Student: The binder covers a patch of strands, loops and helix on a bacterial mRNA interferase, where hydrophobic side chains lie among lysines and arginines.

The target is: MNVGDIYWVNLAPTLGDEIKKTRPVVILNGGHSKHLKLAIVVPVTTWNPNWEGNPFFVCLEPSVSNALQKKSAIDCYQLRSLSHQRFLEKLGQINSAELDAVKKAVALILDIDPEHCT

The starting minibinder is: GEEWPYGEDPNMTEEERLRERAAQYASERANVLRLYAEGELTDAQFRLHIKIADVPLMMTYAILAAQ

Tutor: Every structure and binding effect here comes from computation, not measurement.

Student: What do the binder swaps G7A and E28R do?

Tutor: They make a far poorer predicted binder. Originally, the backbone of loop residue Gly7 hydrogen-bonds to target Arg23, and Glu28 in helix 1 forms a salt bridge with target Arg80. This candidate cannot be placed reliably. Charge repulsion is a plausible cause, but the alanine may also contribute.

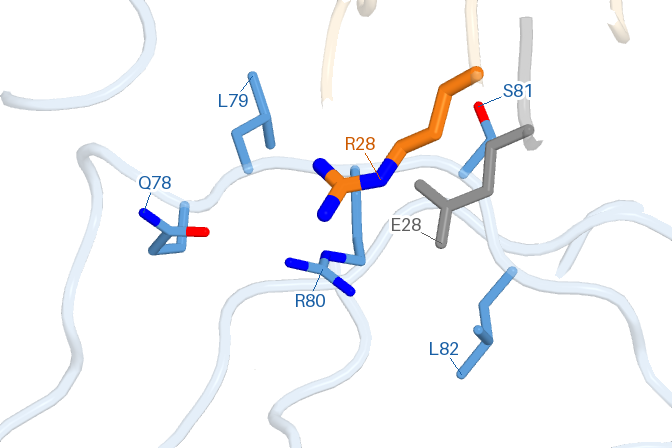
E28R near target Arg80, with the old side chain gray, the new one orange and target residues blue. The close-ups each come from a single predicted structure, whose polar contacts are dashed; only those that persist from model to model count as bonds in the text.

Student: And L48Y with I52D, in helix 2?

Tutor: Also a far poorer predicted binder, with no dependable pose. Leu48 and Ile52 both rest against target Ile40, and Ile52 also meets target Leu79 and Arg80. Burying a charge there is probably costly, and tyrosine may crowd the patch.

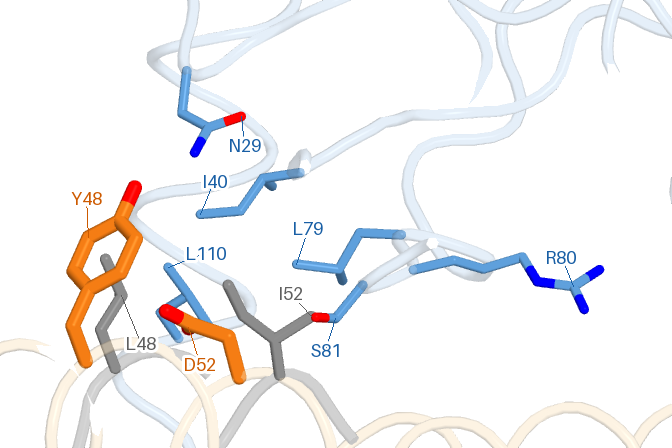
L48Y and I52D overlaid on the earlier pose, near target Ile40, Leu79 and Arg80.

Student: What about I52V and V55I?

Tutor: This candidate is a better predicted binder and becomes the running best. Val52 keeps the old contacts and adds target Ser81. Val55 only grazes target Ile109, whereas the longer Ile55 packs against target Leu110. Improved hydrophobic fit may outweigh binder Glu40 losing its salt bridge to target Lys37.

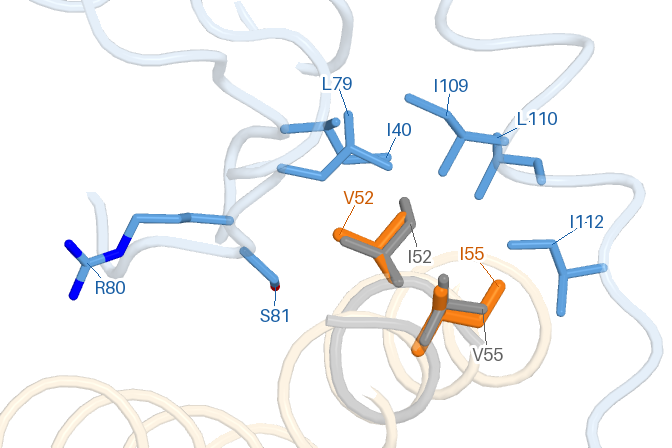
I52V and V55I near target Ile40, Ser81 and Leu110.

Student: Building on that, Y25R, L41G and K51A?

Tutor: The result is a much poorer predicted binder. Arg25 keeps tyrosine's hydrogen bond to target Gln78 but puts positive charge beside target Arg80. Gly41, in the connecting loop, gives up packing against target Leu38, and Ala51 loses a hydrogen bond to target Leu110's backbone. Any of these could matter.

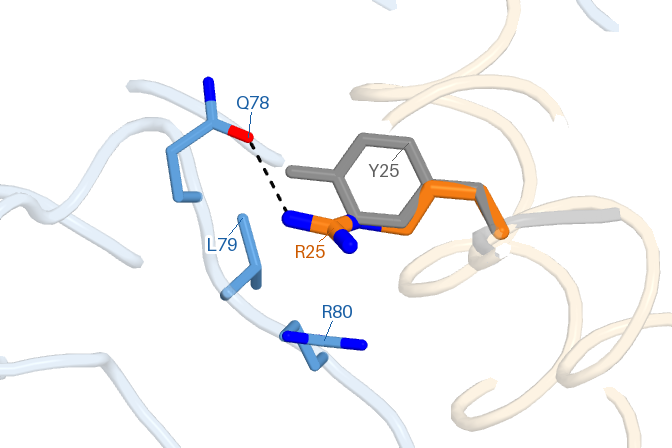
Y25R near target Gln78 and Arg80.

Student: How do V32F and L48F fare?

Tutor: They give a far poorer predicted binder, whose placement is uncertain. Val32 in helix 1 only brushes target Leu38 and Ser81, while Leu48 sits against target Ile40. Perhaps there is too little room for both rings.

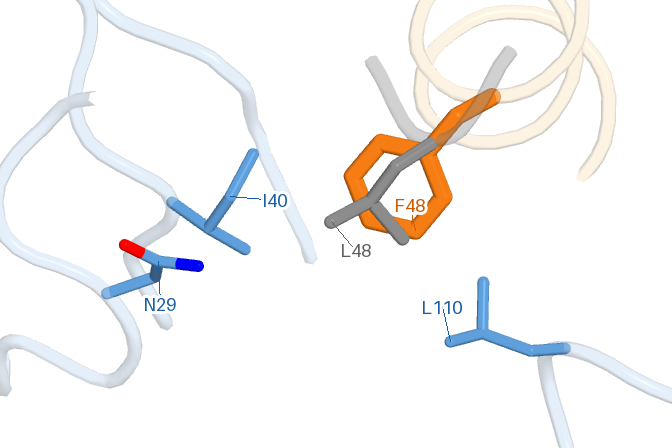
L48F near target Asn29, Ile40 and Leu110.

Student: Suppose L48F comes with M58Y instead?

Tutor: That is a poorer predicted binder than the running best. Phe48 still meets target Ile40, and Tyr58, further along helix 2, packs against target Pro114, which methionine hardly reaches. The contacts don't explain the decline.

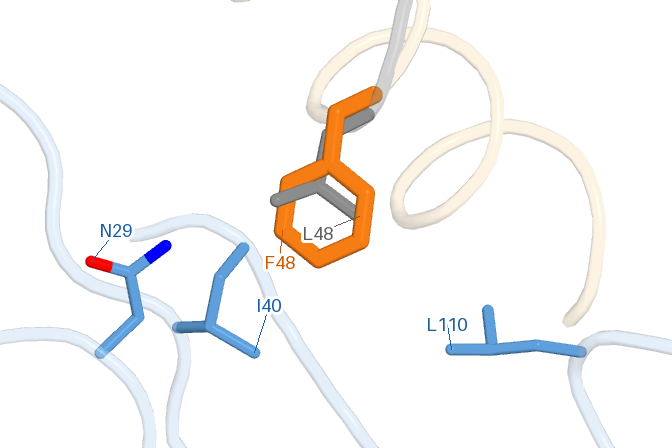
L48F beside target Ile40 and Leu110.

Student: What happens with E8D and Q45E?

Tutor: Predicted binding is about the same. Neither acid at loop position 8 holds a steady contact, and Glu45 loosens glutamine's contact with target Leu36. Binder Glu40 regains target Lys37 while binder Gln24 loses its hydrogen bond to target Arg80, possibly an even trade.

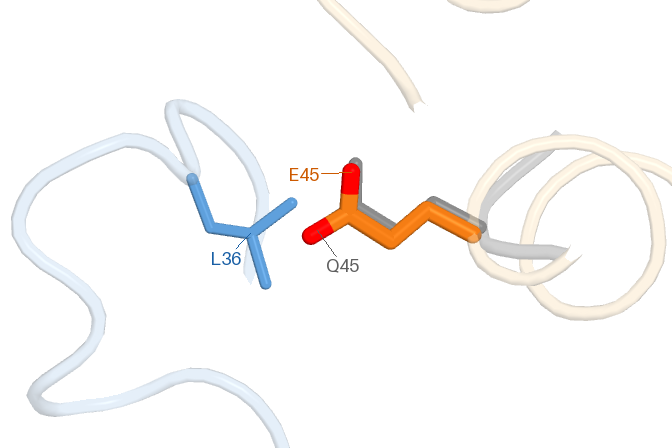
Q45E beside target Leu36.

Student: And Q24D with M59W?

Tutor: An equally good predicted binder, roughly. In helix 1, Asp24 exchanges hydrogen bonds to target Arg80 and Leu11's backbone for a salt bridge with target Lys21. Trp59 loses methionine's contact with target Tyr77. The new charge pair may offset those losses.

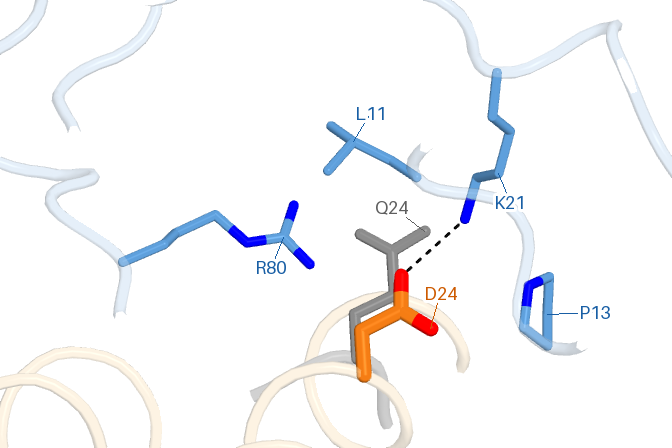
Q24D among target Leu11, Lys21 and Arg80.

Student: How about E3D, N31Y and I55S?

Tutor: Again, predicted binding barely moves. Position 3 skims target Lys70 either way. Small, polar Ser55 loosens the contact with target Leu110, perhaps balanced by Tyr31 settling against target Leu38 and Ser83, which asparagine only grazes.

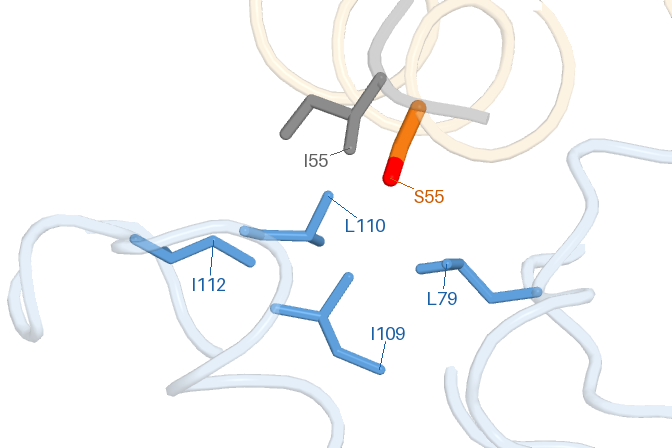
I55S near target Leu79, Ile109 and Leu110.

Student: What comes of R21Y and P56G?

Tutor: A far better predicted binder, and the new running best. Tyr21 in helix 1 lies against target Gln78 in place of arginine's hydrogen bond. Pro56 scarcely reaches target Tyr77 and Leu79, and Gly56 has no steady partner. Proline strains helices, so removing it may help helix 2 settle, though neither swap is tested alone. Binder Tyr6 also gains a hydrogen bond to target Ser72.

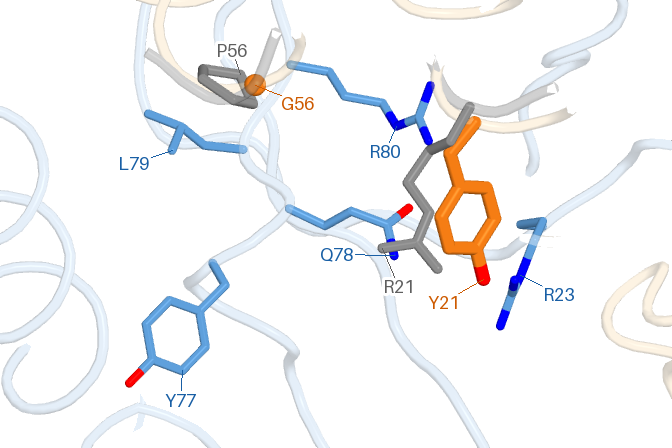
R21Y and P56G near target Tyr77, Gln78 and Leu79.

Student: From there, W4Y, G7E and Q24E?

Tutor: This is a comparable predicted binder. At previously unengaged loop positions, Tyr4 meets target Trp8 and Thr22, and Glu7 pairs with target Lys70. Glu24 forms salt bridges with target Lys21 and Arg80 but leaves target Leu11 and Pro13. Exposed charge pairs may add little because water competes for them.

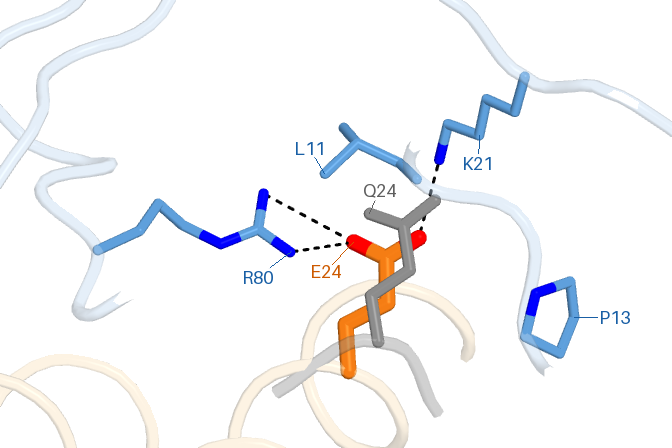
Q24E near target Lys21 and Arg80.

Student: And Y21S with H49F?

Tutor: Together they make a poorer predicted binder. Ser21 hardly reaches target Gln78. In helix 2, His49 nestles against target Leu38, Ala39 and Ile40 and hydrogen-bonds to target Ser81. Phenylalanine keeps much of the packing but cannot make that bond, which may account for part of the drop.

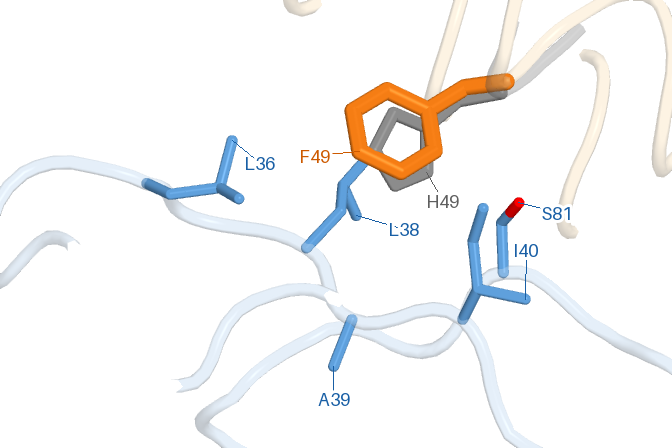
H49F among target Leu38, Ile40 and Ser81.

Student: What about P5H and H49M?

Tutor: That candidate is a far poorer predicted binder. Loop position 5 touches the target only lightly with either residue. Met49 meets target Leu36, Leu38 and Ile40 but loses the Ser81 bond, and binder Tyr6 comes off target Trp8. Both regions may contribute.

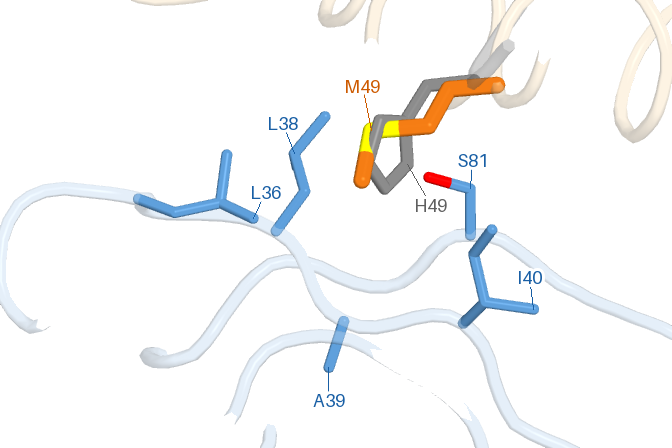
H49M near target Leu36, Leu38 and Ser81.

Student: How do E8K, Q24V and I55F compare?

Tutor: They yield a poorer predicted binder. Lys8 forfeits the salt bridge that Glu8 makes with target Arg23 in the running best. Val24 keeps target Leu11 and Pro13 but cannot hydrogen-bond to Arg80. Phe55 shifts from target Leu110 to Tyr77, Leu79 and Ile109. The lost polar pairings may outweigh the new packing.

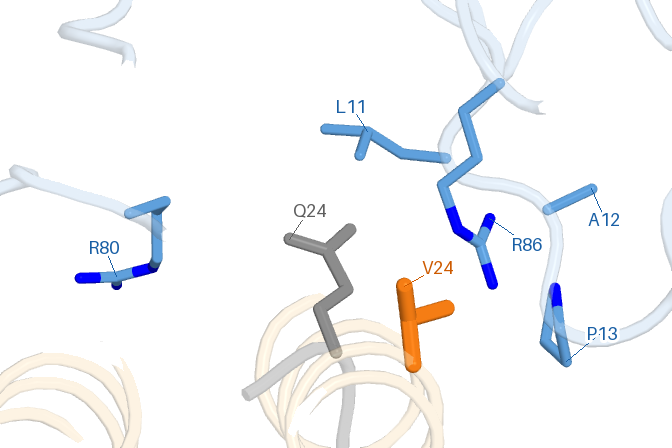
Q24V near target Leu11, Pro13 and Arg80.

Student: And Q24E with V52I?

Tutor: Predicted binding stays about level, so the running best stands. Glu24 keeps glutamine's packing and turns its hydrogen bond with target Arg80 into a salt bridge. Ile52 meets the same target residues as valine.

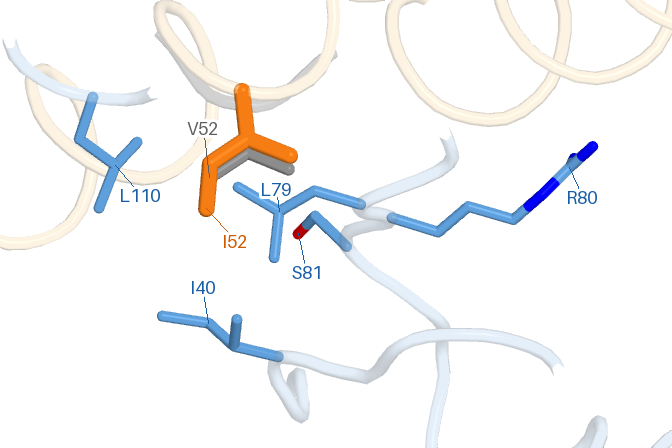
V52I among target Ile40, Leu79 and Ser81.

Student: What do E20W and H49V give?

Tutor: A poorer predicted binder. Trp20 in helix 1 spreads over target Leu11, Pro13 and Lys21 but sacrifices glutamate's salt bridge to that lysine. Val49 touches target Ser81 without hydrogen-bonding. Every His49 replacement loses this bond, suggesting it matters, although each comes with another swap.

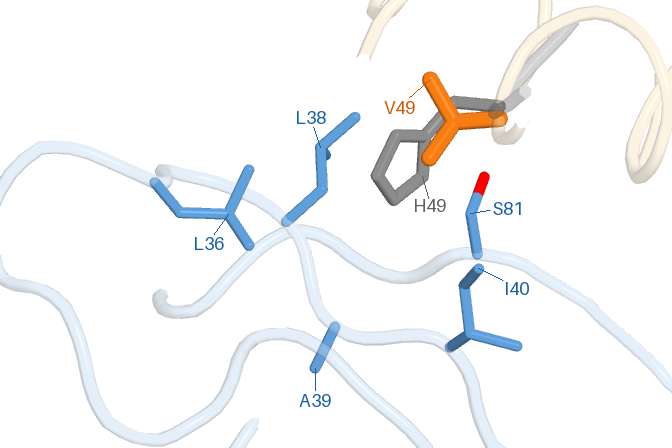
H49V beside target Leu38, Ile40 and Ser81.

Student: How about Y21R, N31S and V52I?

Tutor: This better predicted binder becomes the running best. Arg21 still lies against target Gln78, despite the like charge of nearby target Arg80. Ser31 drops asparagine's faint contacts, and Ile52 keeps valine's partners. Elsewhere, binder Gly7 regains its bond to target Arg23, binder Ala23 meets target Pro13, and binder Ile55 moves from target Leu110 to Ile112. The swapped residues' own contacts don't explain the gain.

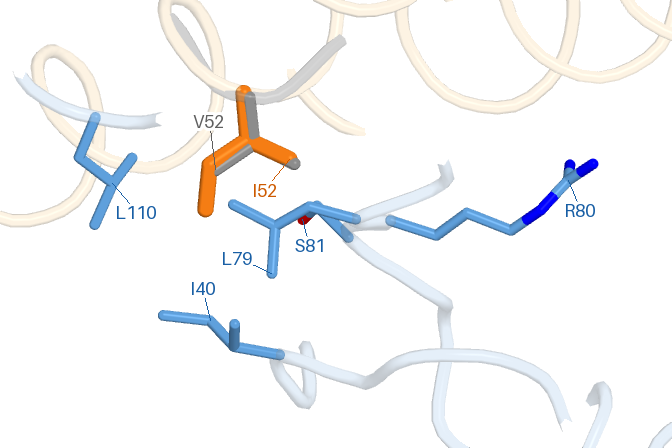
V52I near target Ile40, Leu79 and Arg80.

Student: Which design comes out best overall?

Tutor: That one, a far better predicted binder than the start, with a confidently modelled interface. Positions 21 and 52 are back to their starting residues, leaving N31S, V55I and P56G as the net swaps.

Its sequence is: GEEWPYGEDPNMTEEERLRERAAQYASERASVLRLYAEGELTDAQFRLHIKIADIGLMMTYAILAAQ

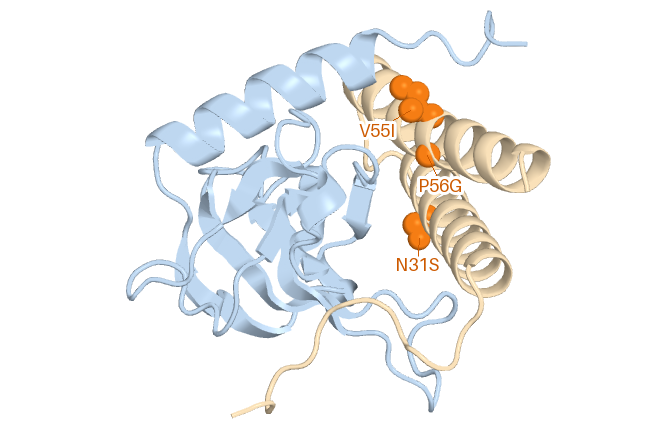
The whole complex, target pale blue and binder pale orange, with orange spheres marking N31S, V55I and P56G.

Student: So what does this target want from a binder?

Tutor: The predictions favor moderately sized hydrophobic side chains along helix 2: Leu48 and isoleucine or valine at 52 against target Ile40, with Ile55 near target Leu110 and Ile112. They also favor His49, which both packs and hydrogen-bonds to target Ser81.

On helix 1, they favor surrounding target Arg80 with Tyr25, Glu28 and glutamine or glutamate at 24, while Glu20 pairs with target Lys21. In the binder's loops, aromatic Tyr6 covers target Trp8 and Pro24, and Leu41 rests on target Leu38.

Since the swaps come in groups, the cautions are inferences. The predictions lean against proline at 56, positive charge at 25 or 28, an acid at 52, and aromatic rings at 48.